Interviewer: The surface in question is a stretch of strands and neighbouring loops, rich in lysine and arginine, on 50S ribosomal protein L38e from the TACK group. The binder is a nanobody, numbered sequentially rather than by an antibody scheme.

Target: MKFLRKGLCGSCRFPDRDQKSNKFRFVLTVRKGWNAVPREIFDPDEFVAISERAHYCVIKRLRDVVKLKLRTSRVLYTLKVEPAKAEEIIKRLRCEVREV

Starting nanobody: EVQLVESGGGLVQAGDSLRLSCTASGRLASIAAMAWFRQAPGKEREFVSVIRRSDGRTDYADSVRGRFSISADSAKNTVYLQMNSLKPEDTAVYYCAVADYISEDYWRDEEEYDHWGQGTQVTVSS

The two are predicted to dock like this:
């Protein structure tokens, strides 16, 4: 019952009031995961700014490119850069870093 | 790279069982989880089931829990989806996917999966 309904809030009263007091479901502008394809970012400064609200960044090192993945609560952001640039960006990140 | 080949799809009657297989090849040491997703005609692709390599933990979409079972054969780098009590609503293209990194909090999200198979059709007639 996590995603909108957990102990569903102090406003989720018991039975009769739940439908009406459950404004949370109707008024909330919830961006569901249906738009949750990875969003590729091309600007490293934007990527670093997003990292402040990310839970972690996954680093995947390929032969000629490094793929960085920022996991926020709603969106997975990606950035592909050459290795030297990746090292500069990684030093600037504001979240936990995890390598694969 | 990791390459995925699904098999086992087909046409069956409601109430029948079917087992899908997905065999991974290539750089297998990087696989953290293997999952099944499906896409019915006119619908978005949705999560079906996942198994994490490190500890064997699994998860299922509510619509299939109790009817479908995911398992892995690490010796063959193969994941299976046993589908029992099939319904017409289970008709879809079923995709195998693998993730190089996985967190339980996000393992239902298709964006977490790095490599995908071509898909296998499952059709359940009433």
């Amino acid at each position: 019952m996590k995603f909108l309904r957990k102990g569903l809030c102090g406003s989720c009263r018991f039975p009769d009031r739940d439908q009406k007091s459950n404004k949370f479901r109707f008024v909330l502008t919830v961006r569901k995961g249906w738009n949750a394809v990875p969003r590729e970012i091309f600007d490293p400064d934007e990527f670093v700014a997003i990292s402040e609200r990310a839970h972690y960044c996954v680093i995947k090192r390929l032969r000629d490119v490094v793929k960085l993945k920022l996991r926020t609560s709603r969106v997975l952001y990606t950035l592909k850069v050459e290795p030297a640039k990746a090292e500069e960006i990684i030093k600037r990140l504001r979240c936990e870093v995890r390598e694969v | 790279e990791v390459q995925l080949v699904e098999s086992g799809g087909g046409l069956v009657q409601a109430g029948d069982s079917l087992r899908l297989s997905c065999t991974a090849s290539g750089r297998l040491a990087s696989i953290a989880a293997m999952a099944w997703f499906r896409q019915a005609p006119g619908k978005e692709r949705e999560f079906v089931s996942v198994i994490r390599r490190s500890d064997g933990r699994t998860d299922y979409a509510d619509s299939v829990r109790g009817r479908f079972s995911i398992s892995a054969d690490s010796a063959k780098n193969t994941v299976y989806l046993q589908m029992n009590s099939l319904k017409p609503e289970d008709t879809a293209v079923y995709y195998c996917a693998v993730a190089d990194y996985i967190s339980e909090d996000y393992w239902r999200d298709e964006e977490e999966y790095d490599h995908w198979g071509q898909g296998t059709q499952v059709t359940v007639s009433s």

How do they meet?

Designer: All structures and outcomes here are computed, and none is measured. The binder uses its CDR3 loop. Its Asp100 pairs with target Lys60, its Asp114 with Lys69, and its Asp109, Glu111 and Glu112 with Arg71. Its Tyr101 and Tyr106 lie against the strands.

Interviewer: Do the CDR3 substitutions E110S and E111D give better affinity than the start?

Designer: Yes, better predicted affinity, and this design becomes the current lead. Position 110 has no lasting contact before or after. The shorter Asp111 still touches target Leu76, but gives up Ala36, Val37, Pro38, the Arg71 salt bridge and a hydrogen bond to Leu76's backbone. These losses don't explain the gain.

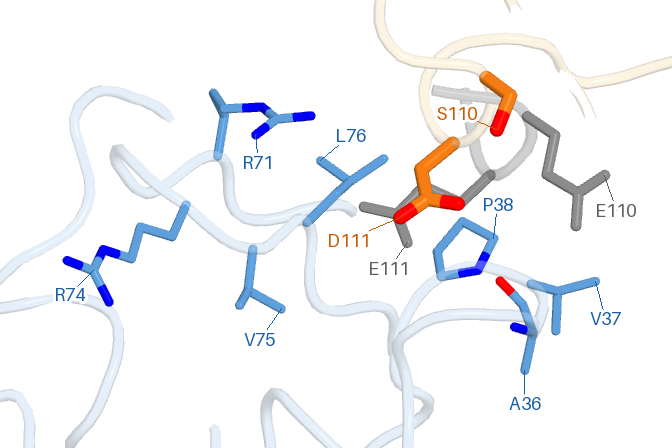
E111D and E110S near target Pro38, Arg71 and Leu76, with old side chains gray, new ones orange and target residues blue. Throughout, dashed lines are the polar contacts of just the one model drawn; some don't hold up in repeat predictions, and the text doesn't count them.

Interviewer: Would Y106P, D109N and D114E be a step backward?

Designer: Yes, predicted binding worsens sharply, with no reliable placement on the target. Proline cannot supply Tyr106's hydrogen bond to target His55, and asparagine lacks the charge that pairs with Arg71. Either could matter, as could lengthening the acid facing target Lys69.

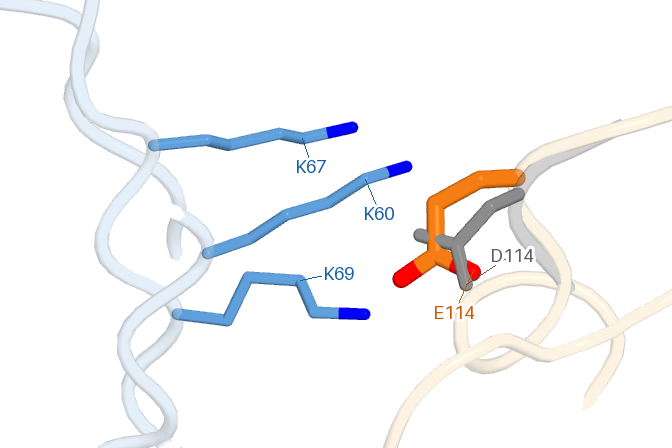
D114E overlaid on the earlier pose, near target Lys60, Lys67 and Lys69.

Interviewer: Weaker or stronger with R27I, D109E and D111R?

Designer: Much weaker in the prediction, and the docking is uncertain. Binder Arg27, in CDR1, has no stable contact to lose. Arg111 would bring positive charge toward a basic surface, while the longer Glu109 may pair less well with target Arg71.

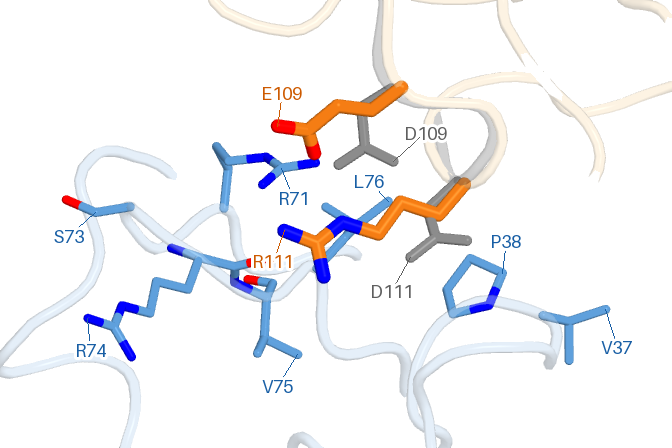
D111R and D109E overlaid on the earlier pose, near target Arg71, Arg74 and Leu76.

Interviewer: Are R27A, D100Y and D111L harmful or helpful?

Designer: Very harmful to the modelled complex, which has no dependable arrangement. Leucine could in principle suit target Leu76, so I suspect the loss of Asp100's salt bridge to target Lys60, though nothing here isolates it.

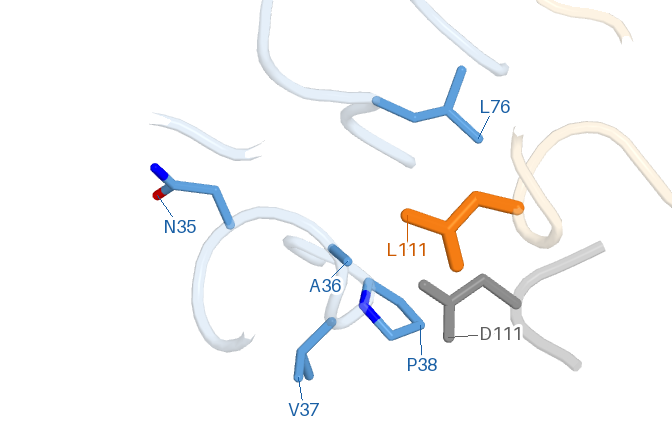
D111L beside target Ala36, Val37, Pro38 and Leu76.

Interviewer: Is the design with R27K, Y106H and D109E going to bind worse?

Designer: Yes, it is expected to bind far worse, with no clear binding position. The substitutions look conservative, but histidine may cover target Tyr56 and Arg71 less well than tyrosine, and glutamate may displace the charge facing Arg71.

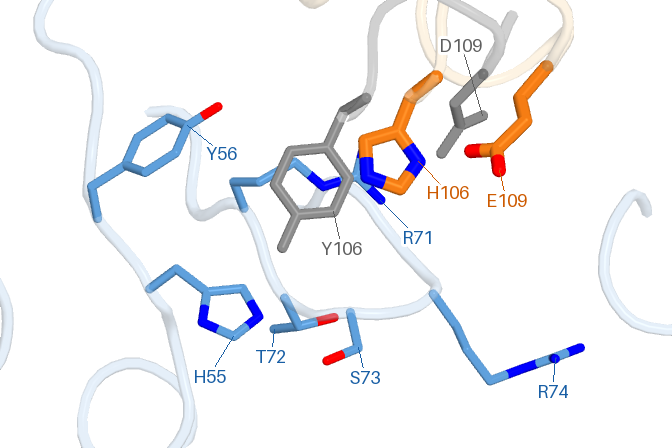
Y106H and D109E beside target His55, Tyr56 and Arg71.

Interviewer: Is it a worse binder than the current lead after D100R and H115F?

Designer: Yes, far worse by prediction, and its placement is unresolved. Arg100 puts a positive charge where an acid pairs with target Lys60, plausibly causing repulsion. His115, also in CDR3, only grazes that lysine, so phenylalanine's effect is unclear.

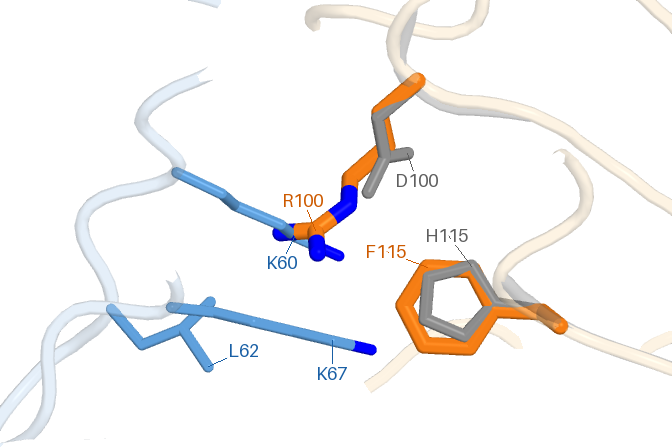
D100R and H115F overlaid on the earlier pose, near target Lys60, Leu62 and Lys67.

Interviewer: Do Y106Q and D111H improve affinity?

Designer: No, computed affinity is much poorer, without a trustworthy fit. Glutamine can form hydrogen bonds but has no ring to lay against target Tyr56 and Arg71. Histidine also replaces an acid beside target Leu76, so both may contribute.

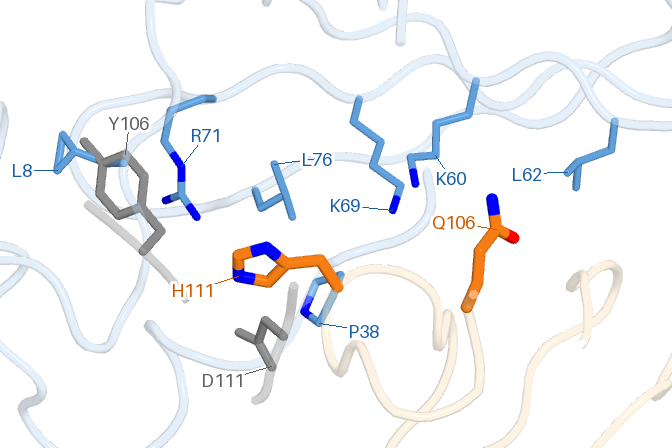
D111H and Y106Q with target Pro38, Lys69, Arg71 and Leu76.

Interviewer: Would D100S with Y106W set the binder back?

Designer: Yes, modelled binding falls steeply, and no convincing complex emerges. Serine cannot form the salt bridge with target Lys60. Tryptophan stays aromatic but lacks tyrosine's hydroxyl beside target His55. This pair alone cannot separate the effects.

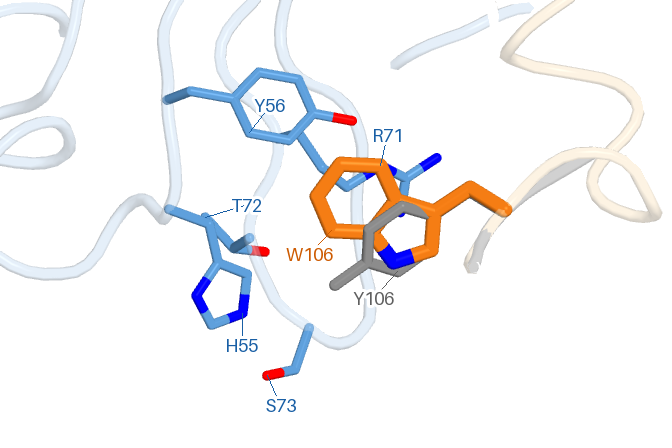
Y106W overlaid on the earlier pose, near target His55, Tyr56 and Arg71.

Interviewer: Weaker or stronger with Y101R and D111E?

Designer: Far weaker, the prediction says, with the orientation in doubt. Binder Tyr101 rests against target Tyr56, Val58, Arg98 and Val100 and hydrogen-bonds to Arg98. Arginine probably suits that partly greasy, partly positive patch poorly. Glu111 is less suspect, since the starting design accommodates it.

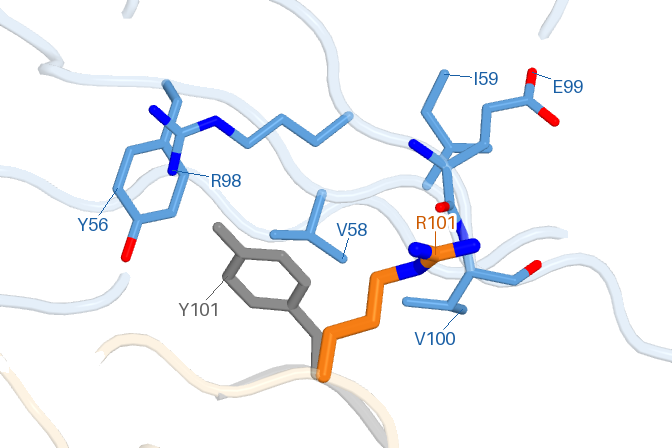
Y101R overlaid on the earlier pose, near target Tyr56, Val58, Arg98 and Val100.

Interviewer: Are Y106W, D111A and D114N harmful or helpful?

Designer: Helpful to predicted binding, making this the current lead. The binder shifts. Ala111 nestles against target Ala36, Val37, Pro38 and Leu76, with a backbone-to-backbone hydrogen bond to Ala36. A small nonpolar side chain seems to suit that hydrophobic patch. Binder Ser110 now hydrogen-bonds to the target backbone at Trp34 and Ala36.

Trp106 contacts target His55, Tyr56 and Arg71, without the hydrogen bond. Asn114 loses target Lys69, which pairs with binder Asp100 instead.

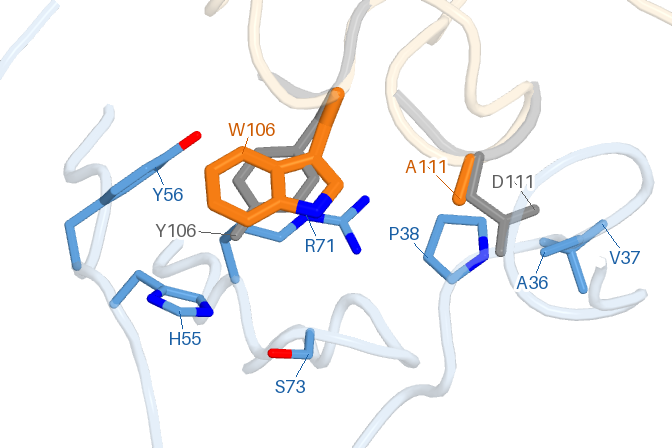
Y106W and D111A near target Ala36, Pro38, His55 and Tyr56, with the old binder overlaid on the new pose.

Interviewer: Is it going to bind worse with W106Y and A111D?

Designer: Yes, far worse as modelled, with no settled docking. Aspartate returns a charge to Ala111's nonpolar patch. This design also differs from the E110S, E111D design only by Asn114, suggesting that the bridge to target Lys69 matters in that setting.

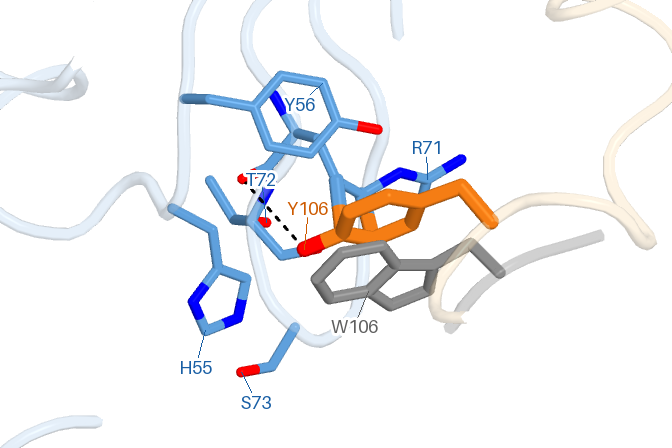
W106Y beside target His55, Tyr56 and Arg71.

Interviewer: Is it worse than the current lead after W106Y and N114D?

Designer: No, it is predicted to bind better and becomes the current lead. Tyr106 regains its hydrogen bond to target His55, and Asp114 takes target Lys69 back from Asp100. Ser110 adds a hydrogen bond to the backbone of target Gly33. Either reversal may be responsible. However, only Ala111 separates this from the E110S, E111D design, so alanine earns credit over aspartate.

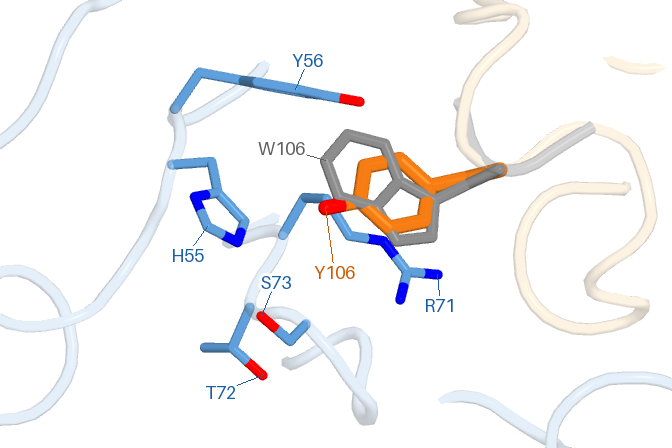
W106Y with target His55, Tyr56 and Arg71.

Interviewer: Do D100H and D109E give better affinity?

Designer: No, much poorer predicted affinity. His100 touches and hydrogen-bonds to target Lys60, but the salt bridge is gone. Glu109 keeps its bridge to target Arg71 yet leaves Gly33, which also loses its hydrogen bond from binder Ser110. Tyr101 gains contact with target Val100, apparently too little to compensate.

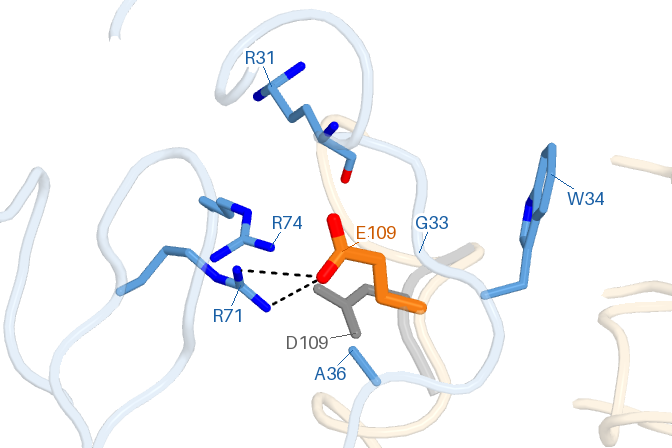
D109E near target Gly33, Trp34 and Arg71.

Interviewer: Would Y106Q and R108Y be a step backward?

Designer: Yes, a large predicted one, leaving the binder's position uncertain. Arg108, in CDR3, only brushes target Gly33 and Trp34, so losing Tyr106's ring against target Tyr56 and Arg71 seems the likelier cause.

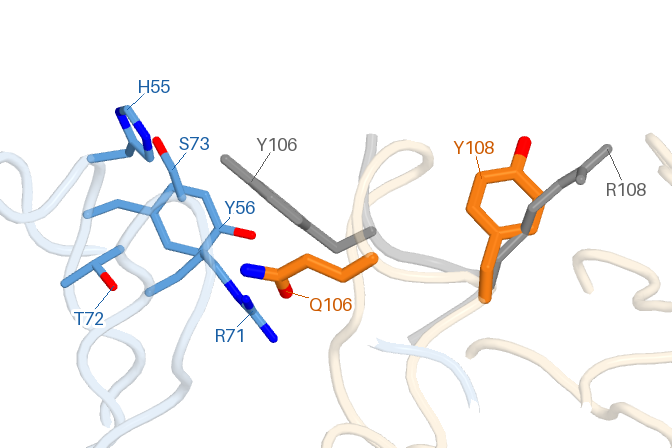
Y106Q and R108Y overlaid on the earlier pose, near target His55, Tyr56 and Arg71.

Interviewer: Weaker or stronger with Y101Q, D109M and E112Y?

Designer: Much weaker as computed, with no credible placement. The binder loses its ring against target Tyr56, Val58 and Arg98, along with the acids pairing with Arg71. Any of these could be costly.

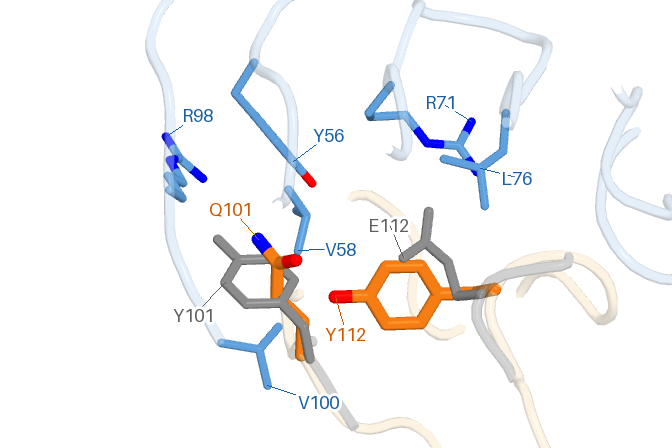
Y101Q and E112Y overlaid on the earlier pose, near target Tyr56, Val58, Arg71 and Arg98.

Interviewer: Are Y106G and S110G harmful or helpful?

Designer: Very harmful in the prediction, and the complex is poorly defined. Glycine removes both the ring beside target His55 and Tyr56 and the serine hydroxyl facing the target's Gly33 loop. It may also make CDR3 too flexible.

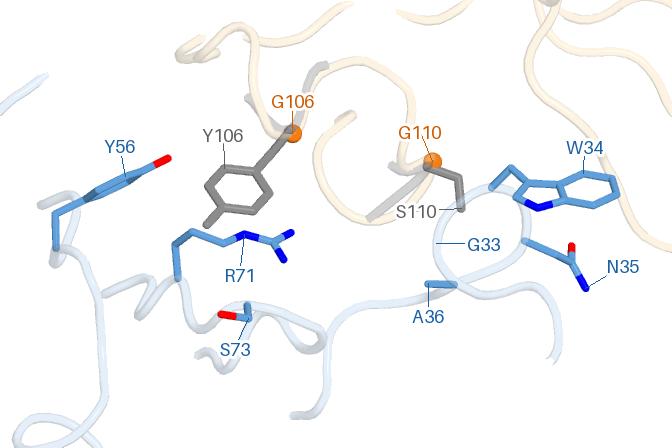
Y106G and S110G overlaid on the earlier pose, near target Gly33, Trp34, Tyr56 and Arg71.

Interviewer: Which design comes out best overall?

Designer: The one reached through W106Y and N114D, whose net substitutions from the start are just E110S and E111A. Its predicted binding is far better than the start's, with moderate confidence in the interface. Beyond CDR3, its framework Glu44 and Glu46 touch target Asn35 and Trp34, respectively.

Its sequence: EVQLVESGGGLVQAGDSLRLSCTASGRLASIAAMAWFRQAPGKEREFVSVIRRSDGRTDYADSVRGRFSISADSAKNTVYLQMNSLKPEDTAVYYCAVADYISEDYWRDSAEYDHWGQGTQVTVSS

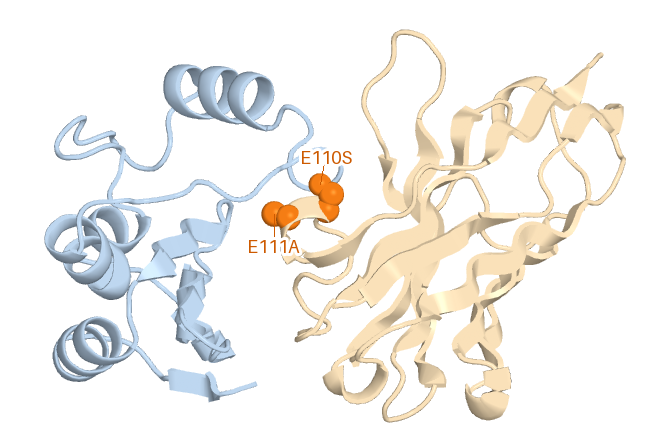
The whole final complex, with the target pale blue, the binder pale orange and the E110S and E111A side chains as orange spheres.

Interviewer: What does this target want from a binder?

Designer: The predictions favor acids facing its basic strands: binder Asp100 at target Lys60, Asp114 at Lys69, and Asp109 and Glu112 at Arg71. They favor tyrosine at binder position 101 and a large aromatic at 106, where tyrosine appears in the best design and tryptophan can be accommodated. Against the target loop from Gly33 to Pro38, they favor small binder residues, Ser110 for hydrogen bonds and Ala111 for close nonpolar contact.

They disfavor designs that remove the acid at 100, lengthen or neutralize Asp109, strip either aromatic ring or add positive charge at the interface. Those warnings come from combined substitutions, so each is less certain alone.